The target is a radical SAM-linked protein from Veillonellaceae.

Target sequence: MKRLFLSITKGEELRFLGHLDFLRTMERAVMRSEIPVAFSEGFNPHMKLSLDSALGVGVTADPLYLEIKLEEDMSTEEVRKRLSRQLPRGITIHSIVEAEKNWPKFVAVFNEDAYEMEGPVKEGAGEKDFAEARAALEEFNHLSSFLYKRVTPKKVREMDVKPMILEPMKVTFTKDRAYLTFSLIRSNTGTVQPKDIWKMLAESFHMPWTEGEFICSRTGTYRRLDGKRLTLSDQGVFQGLLKGQ

Starting minibinder: NEFVDKSLEAIEDKIDDIDIDDEDSLFGQLETFLEYFKEEYAKYQGNDDASIDDLEDVFDFLHDKLLDKLSENEDEFDVSSSMISFANKIDDYV

The two are predicted to dock like this:
């Protein structure tokens, strides 16, 4: 059985497609492509196609990683050709790599996601408000810790968000829109979501925007190792992760 | 094969009972799955009924089901982080 690691896009045309609908779209494209995808056994066969993450409605990603398992040999060039013909606008294939036997599980490789969020500024906001917002973000960037309360109907959770944010955040403005960039850790101790960052900055740092009024793009997914960002195509991306080492 | 069938059935039977609102409880529940798969894998390994590829398929199925469950509840933590620890523990069994 062959393991293929794919780097694809969930693009703007599909921004408002939820995780399950996106997964169905991929599965249907794979079926139409007639590549020899493997299925689980039993009464309810499961296609052996796994996304690296679930993307909510309103979130794009470039890249989005996934794994496909094949029952039969087929070259990565032929897989790309057949699958690309069946993909809708908004899904493109950047690369396909055949995994070696000793490669780690795909989910265990990447530990950083980079984001861009964009939303309307509050009515009446002007350059004074933008200058104040930039100064407030700079103050946040210099904090050593900041406790954020996530309140849900089920639970209140308090988290220090500073260790989860891997790069200083940046904000820019046009006359009517804000643009925020940052990176979040993927860790086994939990993390915040992009929506939490947007909300926190509105509520606690007086950013001139409304909670929940944004669109989100995941602009990168990396392994951060020794201060460097590595992608699937970078040499050493699996350092210390290969089985039998 | 029978290892995969039983393992997927166990996941399907219990996935709705997983409490993804509590990271400590989620880790404990994943440990319980890991112990179950370890025991089942050992039963079938010697008869050509289970391979390391089969164990990885069970891992992938569990991960996929957790992503589906997370996508239904936008206030949940990132289960991918929990699965990093899980993937490392599977390597110890092989």
């Amino acid at each position: 059985m062959k393991r293929l690691f794919l780097s694809i896009t969930k693009g703007e045309e599909l921004r408002f497609l939820g995780h399950l609908d996106f997964l169905r779209t991929m599965e249907r494209a794979v079926m139409r492509s007639e590549i020899p995808v493997a299925f689980s056994e039993g009464f309810n066969p499961h296609m052996k196609l796994s996304l690296d993450s679930a993307l909510g409605v309103g979130v794009t990603a470039d890249p989005l990683y996934l794994e496909i398992k094949l029952e039969e040999d087929m070259s990565t060039e032929e897989v790309r050709k057949r699958l690309s013909r069946q993909l809708p606008r908004g899904i493109t294939i950047h690369s396909i790599v055949e995994a070696e036997k000793n490669w780690p599980k795909f989910v265990a490789v990447f530990n950083e996601d980079a984001y861009e969020m964009e939303g309307p500024v509050k009515e009446g906001a002007g350059e004074k408000d933008f200058a104040e917002a930039r100064a407030a973000l700079e103050e946040f960037n210099h904090l050593s810790s900041f406790l954020y309360k996530r309140v849900t109907p089920k639970k209140v959770r308090e988290m220090d968000v500073k260790p989860m944010i891997l790069e200083p955040m940046k904000v820019t403005f046009t006359k009517d829109r804000a643009y925020l960039t940052f990176s979040l850790i993927r860790s086994n101790t939990g993390t915040v979501q992009p929506k939490d960052i947007w909300k926190m900055l509105a509520e606690s740092f007086h950013m001139p925007w409304t909670e929940g009024e944004f669109i989100c793009s995941r602009t990168g997914t990396y392994r951060r190792l020794d201060g460097k960002r590595l992608t699937l195509s970078d040499q050493g991306v699996f350092q210390g992760l290969l089985k039998g080492q | 094969n029978e290892f995969v069938d039983k393992s997927l059935e166990a996941i399907e039977d219990k996935i709705d009972d997983i409490d993804i609102d509590d990271e400590d409880s989620l880790f404990g529940q994943l440990e319980t799955f890991l112990e179950y798969f370890k025991e089942e894998y050992a039963k079938y390994q010697g008869n050509d009924d289970a391979s390391i590829d089969d164990l990885e398929d069970v891992f992938d199925f569990l991960h996929d089901k957790l992503l589906d469950k997370l996508s239904e509840n936008e206030d949940e933590f990132d289960v991918s982080s929990s699965m990093i620890s899980f993937a490392n523990k599977i390597d110890d069994y092989v």

All structures and outcomes here are computed, not measured, so real binding may differ.

The model suggests that the first replacement, F59→M in binder helix 3, leaves affinity about where it was. F59 rests against target K105 and V107, while methionine finds no lasting partner. Binder L67 gains contact with target H19, so either that compensates or the ring contributes little. The starting design remains the baseline.

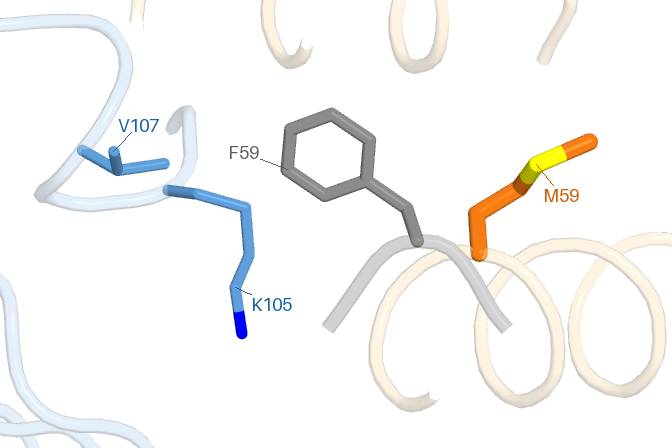
F59→M beside target K105 and V107, with the old side chain in gray, the new one in orange and target residues in blue. Each close-up shows one of several predicted models, with close polar atoms joined by dashes; the text goes by what most predictions agree on, which may be fewer bonds.

Bottom line on D60→W, H63→Q and S71→Q together: much poorer predicted binding. In the baseline, these helix 3 residues supply salt bridges to target K69 and K105 (D60) and packing against target V107 (H63) and H19 (S71). The mutant cannot be placed reliably. Losing the acid between the lysines is a plausible cause, but the replacements aren't tested separately.

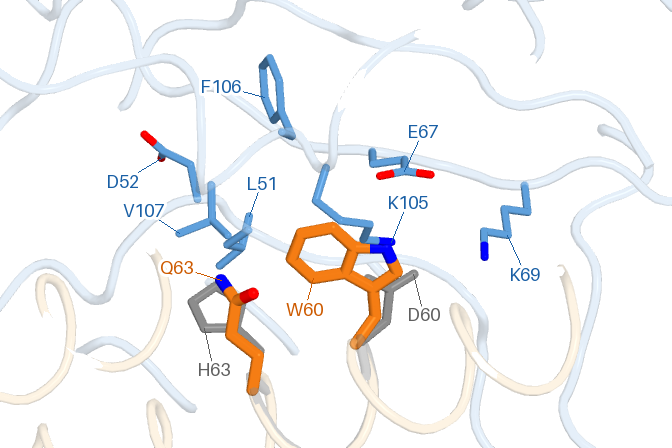
D60→W and H63→Q, overlaid on the earlier design's pose, near target K69, K105 and V107.

E72→A in binder helix 3 is expected to leave affinity essentially intact. The glutamate only grazes target L20, and alanine makes no consistent contact, so there is probably little to lose. Contacts shift elsewhere without a net benefit, and the baseline stays.

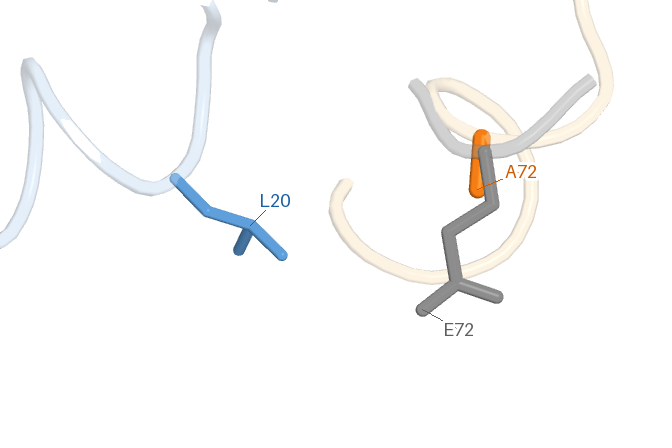
E72→A next to target L20.

Mutant H63→Y is predicted to be strongly affinity-enhancing. The helix 3 histidine lies against target V107, and tyrosine reaches both V107 and K105. Its larger ring probably covers the valine and the hydrocarbon stem of the lysine better. Elsewhere, binder D78 gains a hydrogen bond to the backbone of target T191, and binder D60 no longer sits close to the like-charged target E67, although binder E56 loses its contacts. This becomes the baseline.

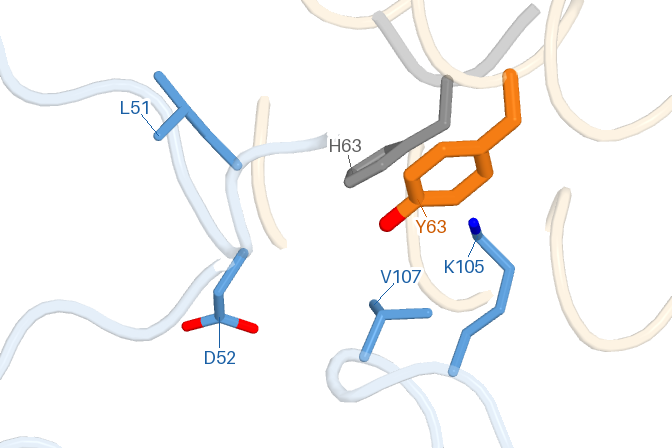
H63→Y among target L51, D52, K105 and V107.

E76→Y likely makes for a looser binder than the baseline, according to the model. At the end of helix 3, E76 hydrogen-bonds to target T152 and nestles against T152 and K154. Tyrosine holds on to neither, and the salt bridge from binder D75 to target K195 also goes. This lysine-rich patch seems to suit an acid better than an aromatic ring, and E76 stays.

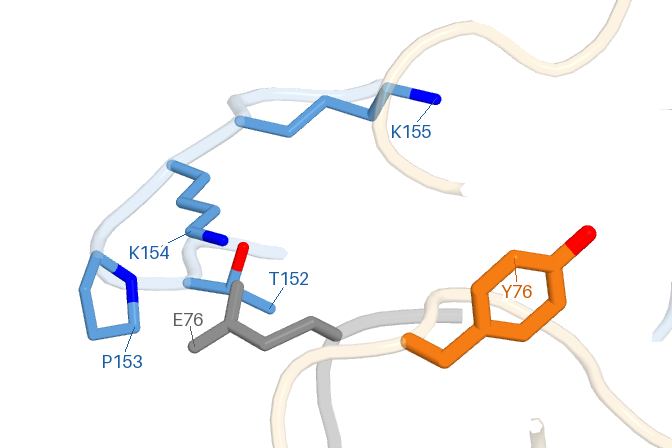
E76→Y beside target T152, P153, K154 and K155.

The model suggests that F61→Y with L67→K, both in helix 3, leaves affinity higher than before. Y61 keeps the ring contact with target H46 and adds a hydrogen bond to it. L67 touches target H19, S53 and A54, whereas lysine keeps A54 and hydrogen-bonds to the backbone of target L51. Both replacements put a polar tip on a side chain that can still pack, though either could account for the gain. Both join Y63 in the baseline.

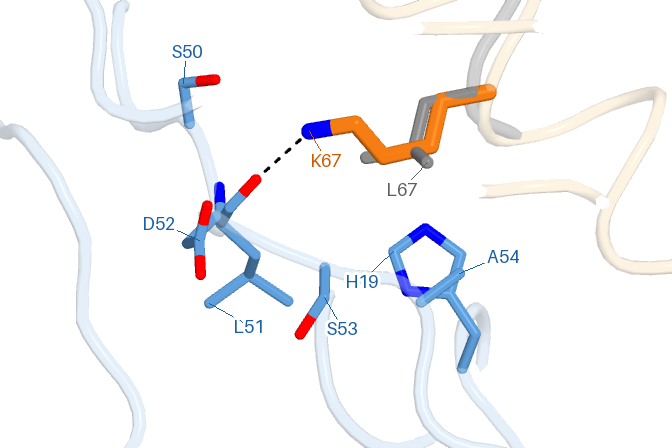
L67→K with target H19 and the stretch from S50 to A54.

Bottom line on D60→N, D68→P and D78→Q: far poorer computed binding, with no dependable placement on the target. D60 normally pairs with target K69 and K105, D68 hydrogen-bonds to target H19, and loop residue D78 bonds to the backbone of target T191. Removing these acids endangers all of that, and proline may also distort helix 3. The blame can't be divided, and none is kept.

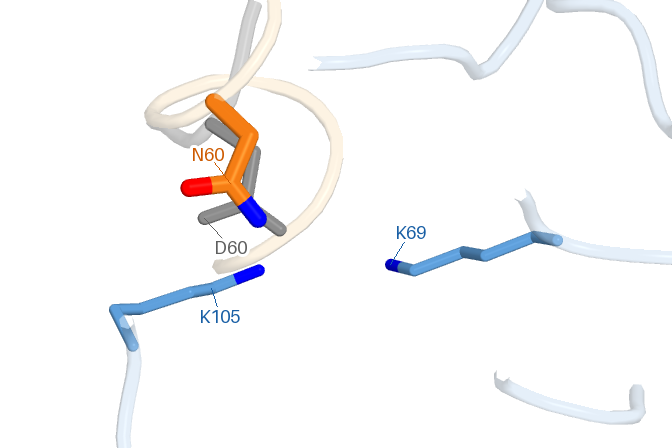
D60→N, overlaid on the earlier design's pose, with target K69 and K105.

Y61→W plus D68→W in the binder is expected to lower affinity sharply. In the baseline, Y61 and D68 hydrogen-bond to target H46 and H19, respectively. Tryptophan may be too bulky at either site, but the modelled complex is too uncertain to show new contacts. The baseline is unchanged.

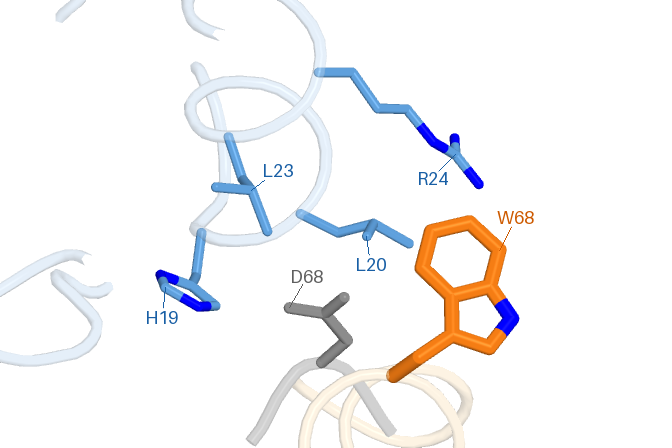
D68→W near target H19, L20, L23 and R24.

Mutant D68→S is predicted to be severely affinity-lowering. This one isolates position 68, where aspartate hydrogen-bonds to target H19 and leans on L20. Serine merely brushes target L20 and L23, and binder A87 loses contact with target V107. A short, neutral hydroxyl apparently can't stand in for the carboxylate, so D68 stays.

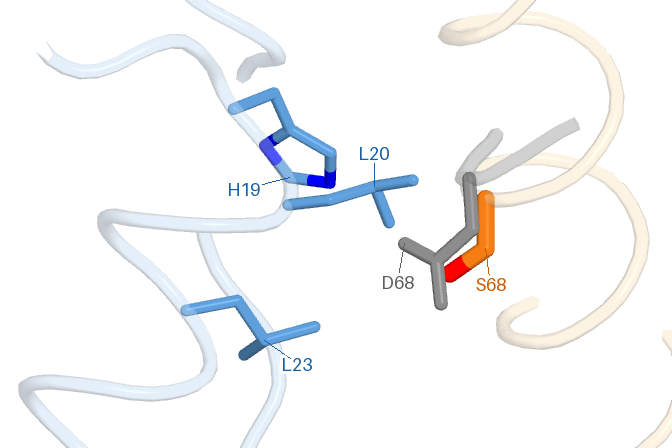
D68→S facing target H19, L20 and L23.

E12→Q with D78→H likely gives a much looser binder than the baseline, going by the prediction. E12 in helix 1 hydrogen-bonds to target H46, and D78 sits against target T191 and bonds to its backbone. No trustworthy binding arrangement emerges for the mutant, so either lost acid could be responsible. Neither replacement is carried forward.

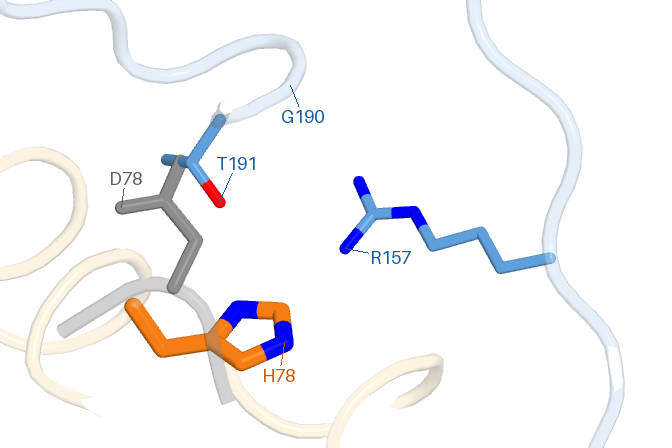
D78→H near target R157, G190 and T191.

The model suggests that D68→E leaves affinity far lower than before. Glutamate preserves the charge and the contact with target L20, yet loses the hydrogen bond to target H19. Binder S85 and A87 also lose their contacts with target N188 and V107. Taken with the serine result, this implies that the site needs a carboxylate at just the reach of aspartate, which is retained.

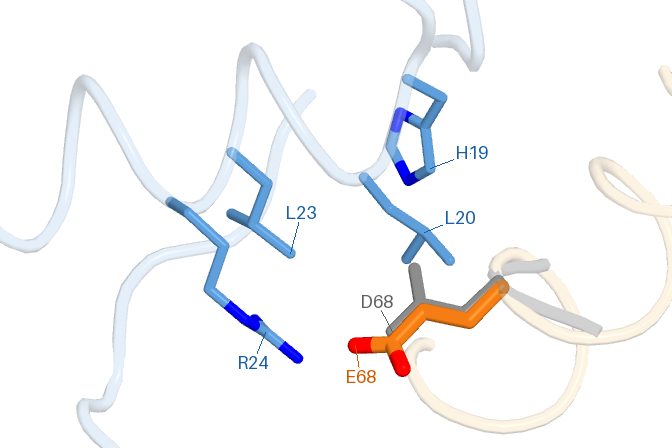
D68→E alongside target H19, L20, L23 and R24.

Bottom line on E9→L, E76→K and S85→N: poorer predicted binding. L9 in helix 1 finds target F43, where E9 had no regular partner. N85 in helix 4 keeps the hydrogen bond to the backbone of target N188 and adds packing. However, K76 gives up target T152 and puts a positive charge beside target K154, while binder E12 and Y61 lose their hydrogen bonds to target H46. These costs plausibly outweigh the new packing, and the baseline stands.

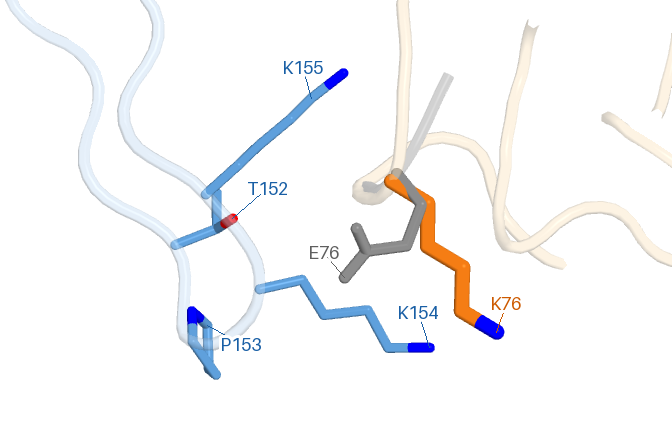
E76→K beside the target segment from T152 to K155.

E12→Q and F77→V in the binder are expected to lower affinity greatly. E12 bonds to target H46, while loop residue F77 only skims target Q193. The mutant has no reliable docked position from which to read contacts. E12→Q again accompanies a large drop, but F77 could matter for the binder's own fold, so the cause remains open. Both replacements are dropped.

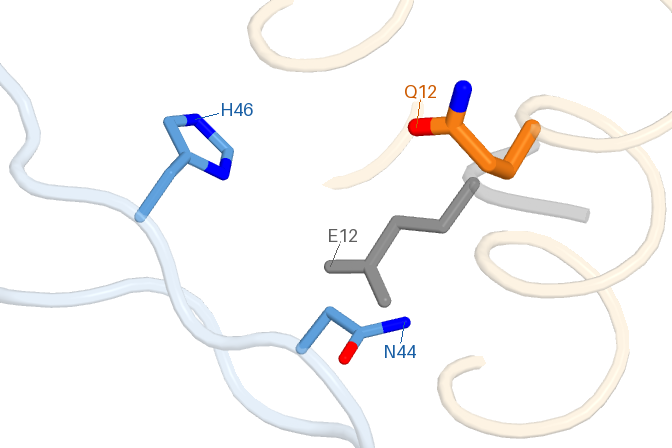
E12→Q near target N44 and H46.

The mutant carrying E12→R and A87→L is computed to be heavily affinity-lowering. Arginine reverses the charge facing target H46, and leucine adds bulk where A87 in helix 4 meets target V107. Either might disrupt the fit, but the model offers no convincing complex to check. The baseline holds.

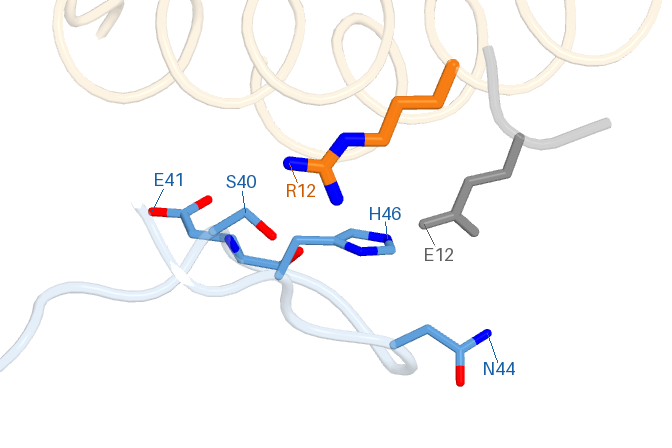
E12→R, overlaid on the earlier design's pose, with target S40, E41, N44 and H46.

L8→N, S85→K and N88→E together likely make a tighter binder than the baseline, as modelled. Position 8 in helix 1 stays peripheral, going from faint contact with target S40 and E41 to faint contact with S40 and H46. In helix 4, K85 lies against target N188 in place of serine's hydrogen bond to its backbone. E88 both packs against N188 and hydrogen-bonds to it, where binder N88 hardly reached it. Binder S81 also gains contact with target G190. A closer fit along this target loop is a reasonable explanation, though no replacement is isolated. All three are kept.

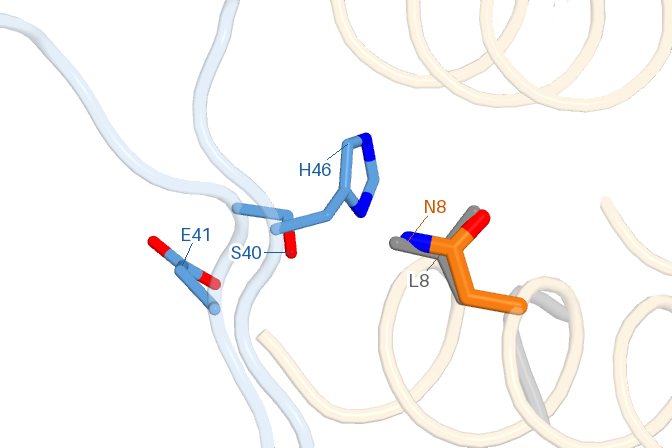
L8→N near target S40, E41 and H46.

That mutant is the best design overall, with far better predicted binding than the start. It carries L8→N, F61→Y, H63→Y, L67→K, S85→K and N88→E.

Final sequence: NEFVDKSNEAIEDKIDDIDIDDEDSLFGQLETFLEYFKEEYAKYQGNDDASIDDLEDVFDYLYDKLKDKLSENEDEFDVSSSMIKFAEKIDDYV

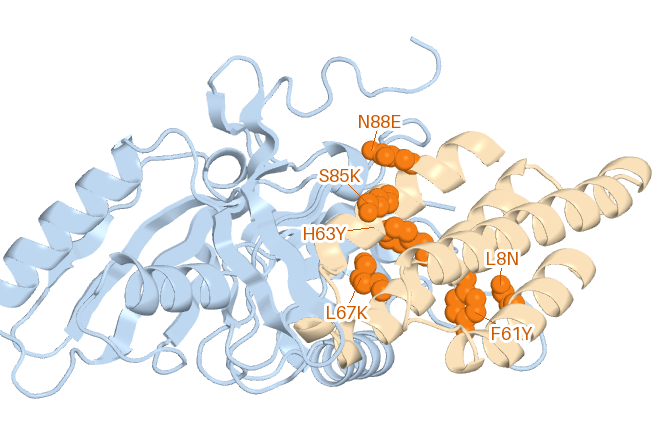
The whole final complex, with the target in pale blue, the binder in pale orange and side chains that differ from the start as orange spheres.

For this target, the predictions favor an interface carried by binder helix 3. The clearest preferences are tyrosine at 63 against target V107, aspartate at 68 for target H19, and glutamate at 76 by target T152 and K154. Tyrosine at 61 against target H46 and lysine at 67 reaching the backbone of target L51 are supported as a pair. Likewise, long polar side chains at 85 and 88, around target N188, are supported only together with binder N8.

The binder's acids at 12, 60 and 78 look worth keeping, although they are only ever changed in combination, and the bond from E12 to target H46 is absent from the final model. Binder positions 59 and 72 tolerate the replacements tried. The predictions argue against an aromatic ring or, less certainly, a positive charge at 76, and above all against replacing D68, even with glutamate.